The target is a 5'-3' exonuclease domain-containing protein from Pentapetalae.

Target sequence: MQIVKVPAQEADDVVATLVEQVVEKGYRAVIASPDKDFKQLISEDVQLVMPLPDLKRWSFYTLDHYITQYKCDPLSDLSLRCIVGDEADGVPGIQHLVPGFGMKTALKLLKKHGSLENMLNAAATRTVGKPYVQDALTKHASHFRRNYELLSLRR

Starting nanobody, numbered sequentially along the chain: QVQLVESGGALVQPGGSLRLSCAASGFTYSYSSYRWYRQAPGKEREWVAGIWSYGSLTSYEDSVEGRFTISRDDARNTVYLQMNSLKPEDTAVYYCTKQQLSYSRGRTELYWGQGTQVTVSS

Predicted complex (target, then binder):
Amino acid sequence: MQIVKVPAQEADDVVATLVEQVVEKGYRAVIASPDKDFKQLISEDVQLVMPLPDLKRWSFYTLDHYITQYKCDPLSDLSLRCIVGDEADGVPGIQHLVPGFGMKTALKLLKKHGSLENMLNAAATRTVGKPYVQDALTKHASHFRRNYELLSLRR
Amino acid sequence: QVQLVESGGALVQPGGSLRLSCAASGFTYSYSSYRWYRQAPGKEREWVAGIWSYGSLTSYEDSVEGRFTISRDDARNTVYLQMNSLKPEDTAVYYCTKQQLSYSRGRTELYWGQGTQVTVSS
Repeated sequence: MQIVKVPAQEADDVVATLVEQVVEKGYRAVIASPDKDFKQLISEDVQLVMPLPDLKRWSFYTLDHYITQYKCDPLSDLSLRCIVGDEADGVPGIQHLVPGFGMKTALKLLKKHGSLENMLNAAATRTVGKPYVQDALTKHASHFRRNYELLSLRR
Repeated sequence: QVQLVESGGALVQPGGSLRLSCAASGFTYSYSSYRWYRQAPGKEREWVAGIWSYGSLTSYEDSVEGRFTISRDDARNTVYLQMNSLKPEDTAVYYCTKQQLSYSRGRTELYWGQGTQVTVSS
């Protein structure tokens, strides 16, 4: 097994492309970045190291660490942040519009649907949850989609 | 291009068993999660079971828990749904889905198979 360090000062799309290339060749990647957007790249072969606010310590995110902290597949990380918000980036969560629609509800839905897009499309055509959940996904779809556009990896 | 092909659907009697398979192919990075959905005539498509991209963590719709088991064989890029104690209510077209990250677009993408028919009747 070989490990390749990917510098995270590059544009997000460059980092994501490099990670794909090295993993396809059988390497592992470690991303060192303060950018939370890279959490969605975490896998068995991709790990993330983030500086803590004091800039002297580092958080290490393996797949197991992510799952333990968020109870969620990293593939769903972008969707989760779109739903519950990201205060550090000024992205408001749905709980401010729909009390009771918080982390637990978001994780339950993401286990079923995998992504925000699938969740919203399902709610538009069929019942996917209790009335307050269903109403939130149909009435506030634009809120979720705007957050998704704001938080997506740049290309 | 990612493709998903379901197989194993059949006519079975109530109480019987079936094993559905979903073979995935393509050039993409294989780290992904899979889900089974089903759709009965005149009804909405519903989620049945899911398996996370890491390990064998699984989840099930309440009506199938304890009777259905989702599993994966990453060496063969294949996902299975073992269905036991089948009931007439399980009659549906079963669809496999694969969710993976598109590195070039920075977002998750979902792929669907064409479906396989399961019929449970006397």

All the structures and outcomes described here were computed rather than measured, so they remain unverified predictions.

## Design 1: Ser33→Ile

Ser33, in the binder's CDR1, only grazed the target's Asp73 and Leu75. Replacing it with isoleucine was predicted to diminish binding sharply. No reliable pose emerged, though a branched side chain may simply have needed more room than the site offered. The starting sequence remained the working design.

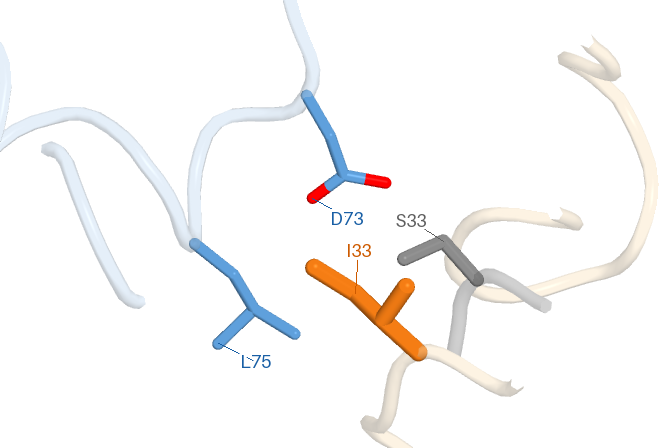
Ser33→Ile beside target Asp73 and Leu75, with the old side chain in gray, the new one in orange and target residues in blue. In every panel, a dashed line is a polar contact in that particular model; some don't hold up in repeat predictions, and the text doesn't count them.

## Design 2: Gln99→Tyr

In CDR3, Gln99 lay against the target's Gly114 and hydrogen-bonded to its backbone. The tyrosine variant scored far below the working design and could not be placed with confidence. A rigid ring probably could not reproduce the approach of a flexible amide to that backbone.

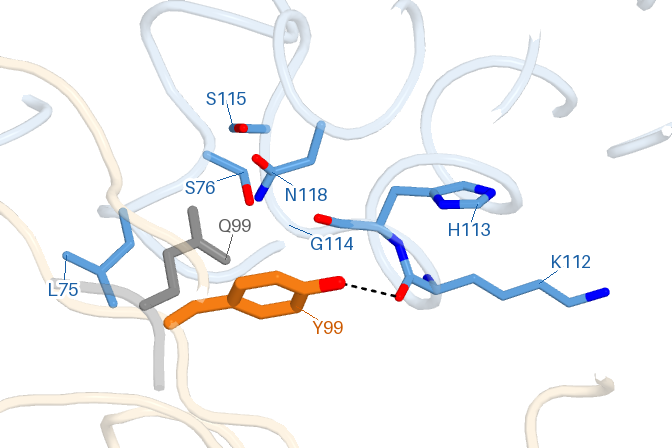
Gln99→Tyr among target residues including Leu75, Ser76 and Gly114.

## Design 3: Ser33→Arg

The binder's Ser33, lightly touching target Asp73 and Leu75, was changed to arginine. The modelled interaction got much weaker, and its geometry was uncertain. Arginine can pair with aspartate, but here its bulk likely outweighed any attraction.

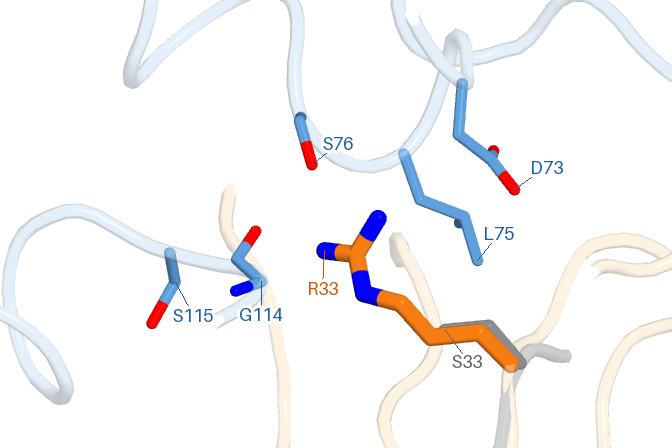
Ser33→Arg superimposed on the working design's pose, near target Asp73, Leu75 and Ser76.

## Design 4: Ser32→Leu

Next door in CDR1, Ser32 made glancing contact with the target's Leu75. Leucine here was predicted to be very harmful. There was no dependable pose to inspect, but the larger side chain may have crowded the interface or distorted the loop.

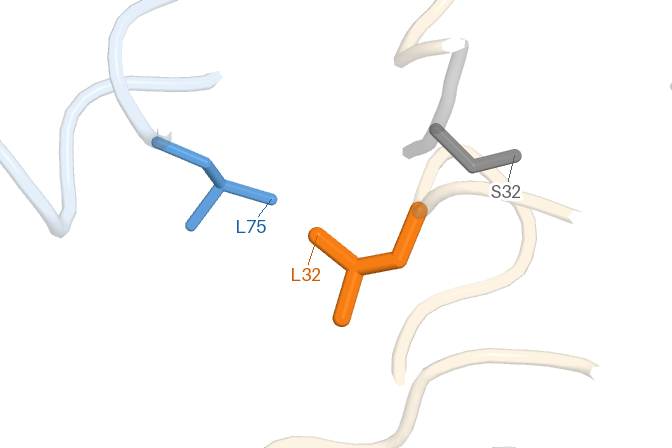
Ser32→Leu next to target Leu75.

## Design 5: Arg35→Tyr

Arg35 of CDR1 hydrogen-bonded to the backbone of the target's helical residues Lys111 and Lys112. Its mutation to tyrosine was expected to reduce affinity greatly. The complex was left poorly defined. Arginine can donate hydrogen bonds to several carbonyls at once, an arrangement that a tyrosine hydroxyl presumably could not replace.

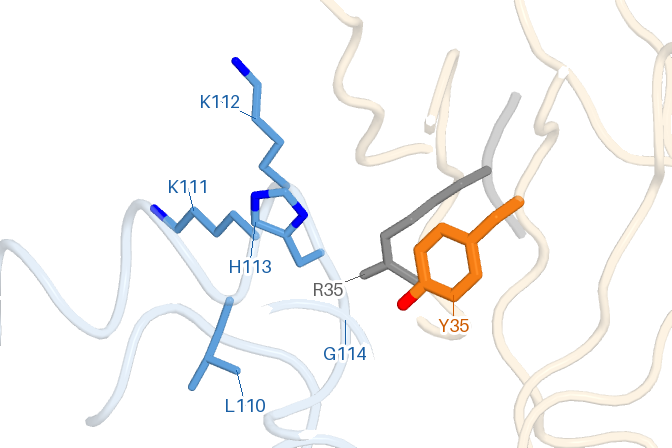
Arg35→Tyr alongside the target segment from Leu110 to Gly114.

## Design 6: Tyr54→Leu

Tyr54, in CDR2, rested on the target's Leu63 and Ile67 and formed a hydrogen bond with Asp64. With leucine in its place, the design scored below the working design, and no trustworthy pose was found. Leucine retained hydrophobic character, which suggested that this helix favored the broad ring, its hydroxyl, or both.

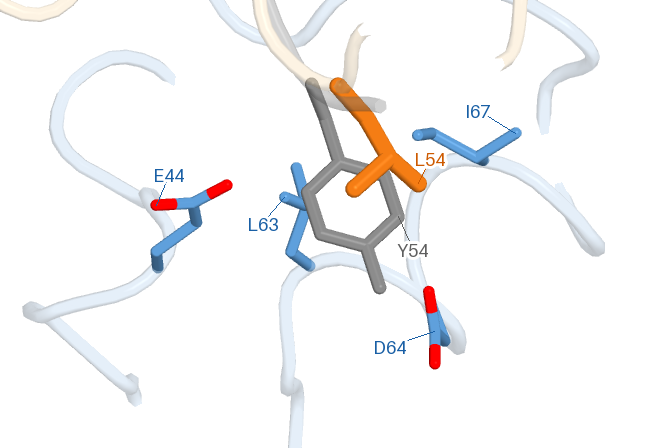
Tyr54→Leu with target Glu44, Leu63, Asp64 and Ile67.

## Design 7: Arg35→Asn

Asparagine replaced the binder's Arg35, which had bonded to the main chain of target Lys111 and Lys112. Predicted binding fell steeply, with no clear docking arrangement. Although asparagine also donates hydrogen bonds, it was probably too short to span the gap.

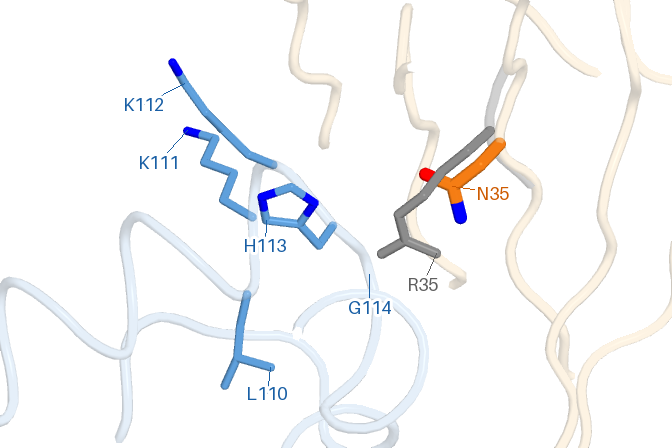
Arg35→Asn near target Lys111, Lys112 and their neighbors.

## Design 8: Tyr29→Gly

Tyr29 of CDR1 leaned on the target's Val23. Removing its side chain by mutation to glycine was predicted to be harmless, though no improvement, and was not carried forward. Gly29 just brushed target Glu24, and the binder's Arg35 lost its bond to the backbone of target Lys111. The ring's contact apparently contributed little.

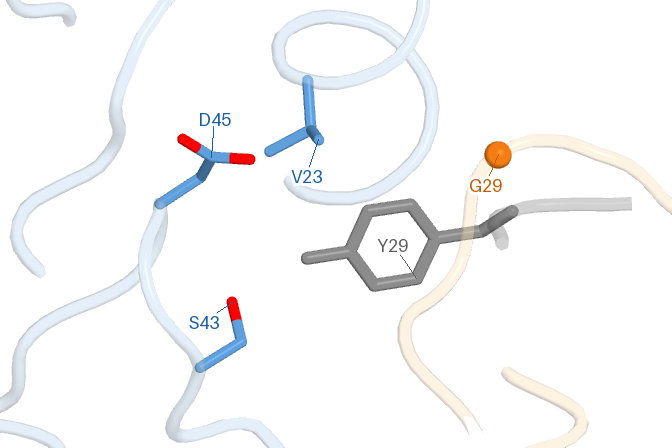
Tyr29→Gly with target Val23, Ser43 and Asp45.

## Design 9: Ser53→His

Ser53 in CDR2 hydrogen-bonded to the target's Asp73 through both its backbone and its hydroxyl, while sitting against Leu75. Histidine made the modelled interaction far weaker. The new contacts could not be assigned, but an imidazole ring seemed unlikely to fit the close geometry that serine had made with the carboxylate.

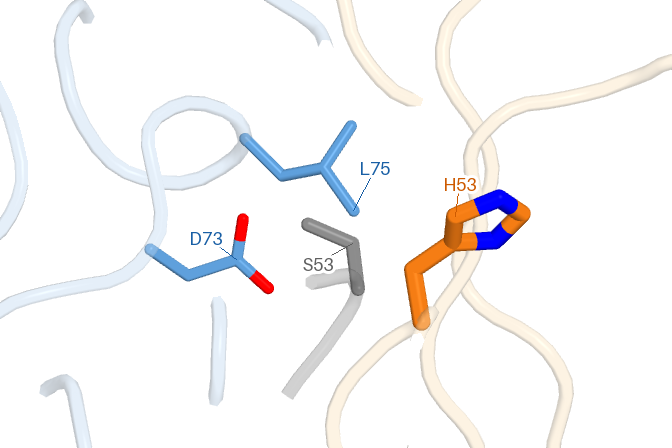
Ser53→His beside target Asp73 and Leu75.

## Design 10: Arg35→Glu

This mutation reversed the charge of the binder's Arg35, the partner of the target backbone at Lys111 and Lys112. It was predicted to diminish binding severely and gave no credible pose. Nearby lysines might seem to invite an acid, but arginine had been engaging their carbonyls, to which a carboxylate cannot donate hydrogen bonds. That mismatch likely contributed to the loss.

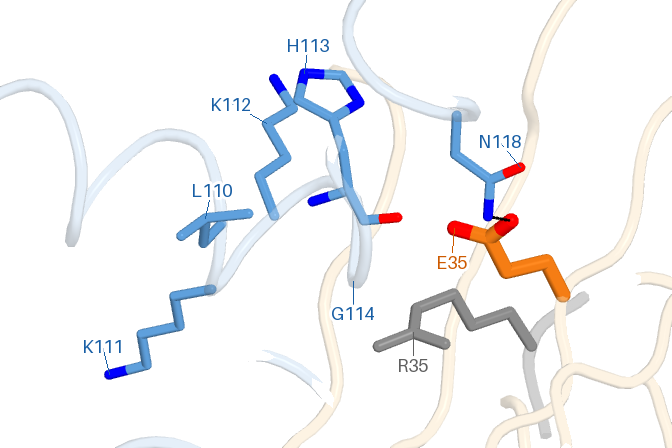
Arg35→Glu with target Leu110 through Gly114 and Asn118.

## Design 11: Tyr31→Arg

Tyr31 in CDR1 lay against the target's Ser43 and Leu75. Exchanging it for arginine was predicted to boost binding, and this became the working design. Arg31 kept the Ser43 contact. Elsewhere, binder Thr28 gained a hydrogen bond to target Glu20, while binder Trp52 lost contact with target Lys111. A flexible, positive side chain may have suited a surface bearing the target's Glu44 and Asp73, although no salt bridge to either appeared.

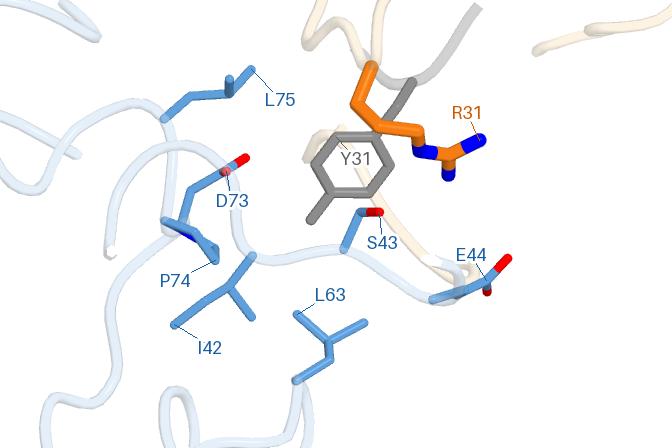
Tyr31→Arg among target residues including Ser43, Glu44, Asp73 and Leu75.

## Design 12: Thr108→Leu

Thr108 of CDR3 contacted the target's Leu75. A leucine there scored about level with the working design and was not kept. It reached target Ser115 as well as Leu75, but the hydrogen bonds from binder Thr28 to target Glu20 and from binder Gln99 to target Gly114 disappeared. Added packing and lost polar contacts may have cancelled out.

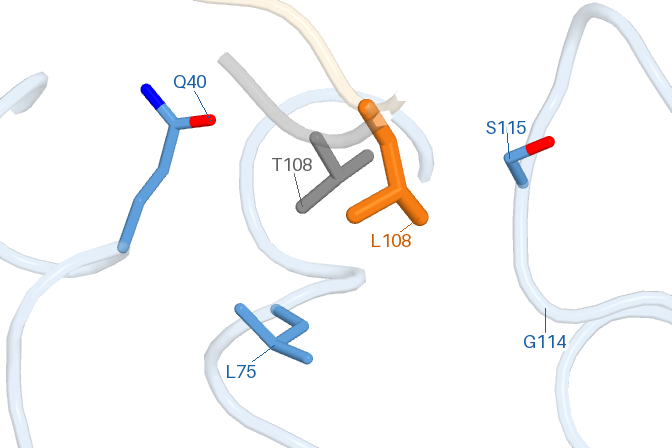
Thr108→Leu with target Gln40, Leu75, Gly114 and Ser115.

## Design 13: Arg35→Tyr

With Arg31 in place, the binder's Arg35 bonded to the backbone of target Leu110, Lys111 and Lys112 and lay against His113. Tyrosine in this background was expected to reduce affinity drastically. Once more no pose could be trusted, suggesting that Arg31 had not relieved the dependence on those backbone bonds.

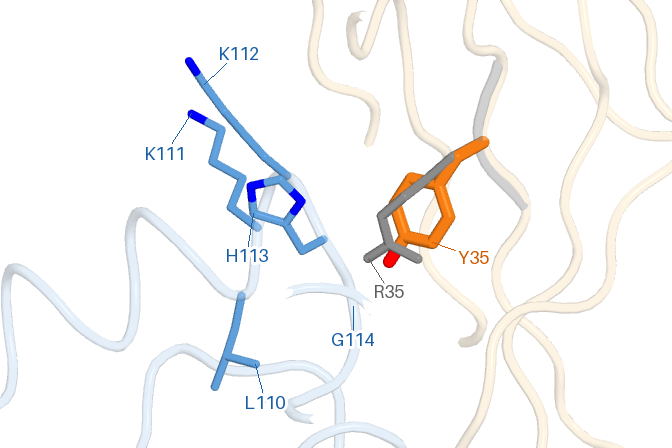
Arg35→Tyr overlaid on the working design's pose, beside target Leu110 through Gly114.

## Design 14: Gly55→Asn

Gly55 in CDR2 made only marginal contact with the target's Glu44. Mutation to asparagine was predicted to be harmful. Asn55 found no consistent partner on the target, so the contacts did not explain the result. Glycine may have allowed a loop conformation less accessible to asparagine.

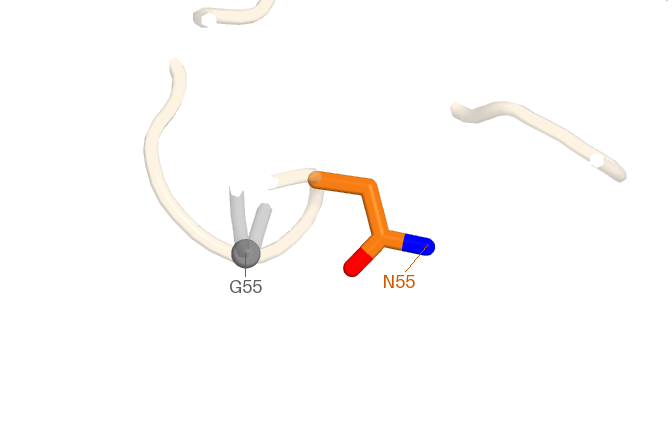
Gly55→Asn, with no target residue near enough to be drawn.

## Design 15: Ser53→Val

Valine took the place of the binder's Ser53, which had hydrogen-bonded to target Asp73 and touched Leu75. The modelled interaction got weaker. Val53 still met Leu75 but no longer bonded to Asp73. Binder Thr28 also lost its bond to target Glu20, while binder Trp47 gained contact with target Lys111. Together with the histidine result, this pointed to a need for a small hydrogen-bond donor facing the aspartate.

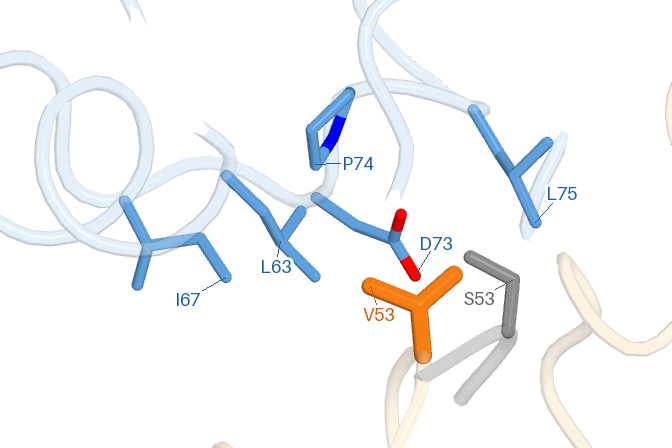
Ser53→Val near target residues including Asp73, Pro74 and Leu75.

## Design 16: Leu101→Tyr

Leu101 of CDR3 sat against the target's Leu41. Tyrosine at this position was expected to enhance affinity, and it joined Arg31 in the working design. The ring kept the Leu41 contact and extended to target Ala16 and Gln40, while binder Gln99 picked up packing against target Leu75. The larger aromatic side chain probably covered this helical patch more fully.

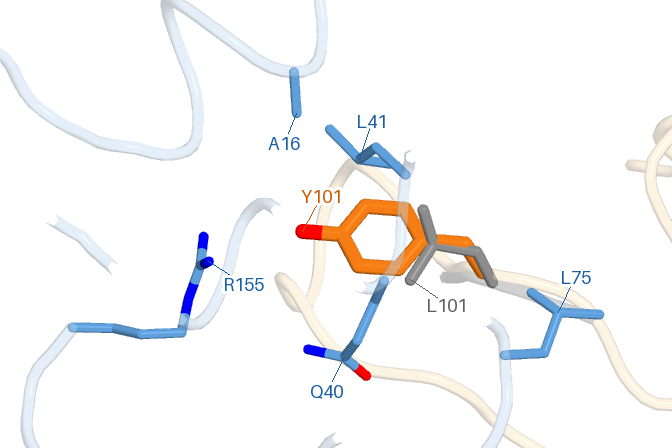
Leu101→Tyr among target residues including Ala16, Gln40 and Leu41.

## Design 17: Ser33→Ala

The binder's Ser33, still just skimming target Asp73 and Leu75, was trimmed to alanine. The mutation was predicted to be helpful and was carried forward. Ala33 made the same faint contacts, so these alone did not account for the gain. Binder Gln99 acquired a hydrogen bond to target Ser76, and binder Leu110 lost contact with target Asn118. Given the isoleucine and arginine results, the site was plausibly a tight space where a hydroxyl had no good partner.

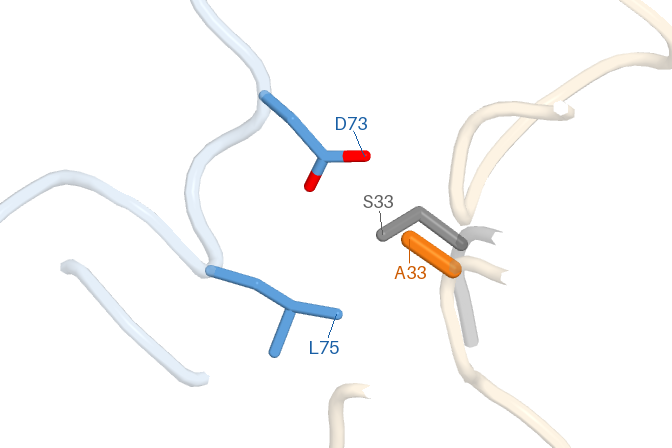
Ser33→Ala beside target Asp73 and Leu75.

## Design 18: Arg35→Ser

The binder's Arg35, now bonded to the backbone of target Leu110 and Lys111, was shortened to serine. This variant scored far below the working design and was set aside. Ser35 hydrogen-bonded to target Asn118, and the nanobody shifted. Its Tyr37 left the backbone of target Lys112 to rest on Asn118 and Asn121, and its Glu46 met target Thr125. Packing was lost between binder Glu44 and target Arg126, and between binder Gln99 and target Leu75. Arginine's reach thus seemed to help set the orientation of the whole binder.

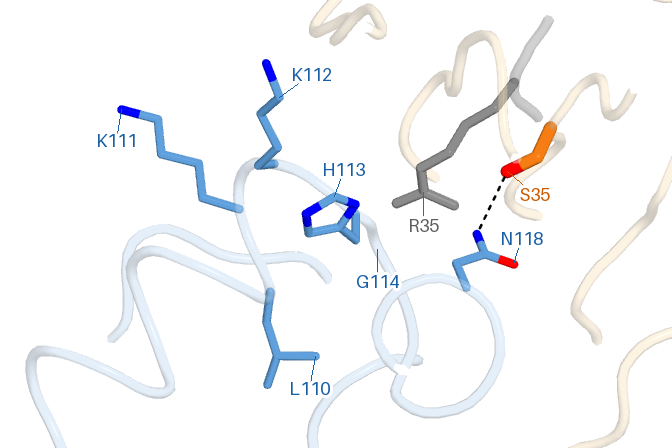
Arg35→Ser with target Leu110 through Gly114 and Asn118.

## The resulting design and the target's preferences

The best design overall carried Tyr31→Arg/Ser33→Ala/Leu101→Tyr. It scored far above the starting nanobody, and its interface was predicted with confidence.

Final sequence: QVQLVESGGALVQPGGSLRLSCAASGFTYSRSAYRWYRQAPGKEREWVAGIWSYGSLTSYEDSVEGRFTISRDDARNTVYLQMNSLKPEDTAVYYCTKQQYSYSRGRTELYWGQGTQVTVSS

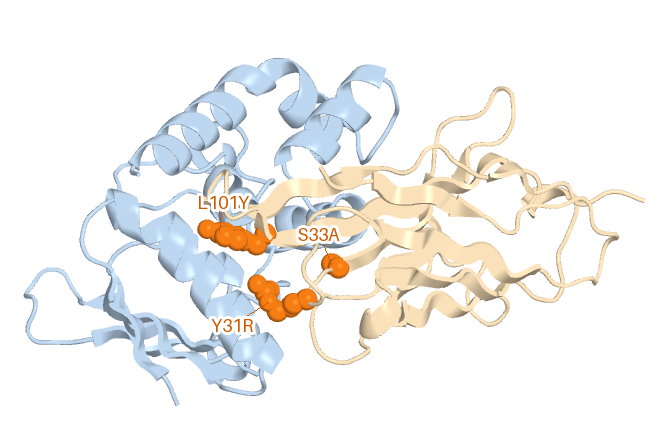
The whole final complex, with the target in pale blue, the binder in pale orange and the side chains of Arg31, Ala33 and Tyr101 as orange spheres.

The predictions favored a binder that supplied well-placed hydrogen bonds. The clearest case was Arg35, a long donor reaching the target backbone at Leu110 and Lys111, for which tyrosine, asparagine, glutamate and serine were all very poor substitutes. The target's Asp73 was best served by the small hydroxyl-bearing Ser53, and its Leu75, Ser76 and Gly114 by the flexible amide of Gln99.

Tyrosine was preferred to leucine on the helical patches, with binder Tyr54 over target Leu63 and Ile67, and binder Tyr101 over target Ala16, Gln40 and Leu41. At binder position 31, arginine was favored over tyrosine, and in the final model it bonded to the backbone of target Gln40. The binder's Tyr37, Trp47, Trp52 and Arg107 also made contacts but were never varied, while positions 29 and 108 tolerated the single mutation tried at each.

Around the target's Asp73 and Leu75, the predictions favored small binder residues: serine at 32 and 53, and alanine at 33. They argued against adding bulk at these positions, replacing the binder's Gly55 with asparagine, or giving up the side chains at 35 and 99 that reached the target's backbone.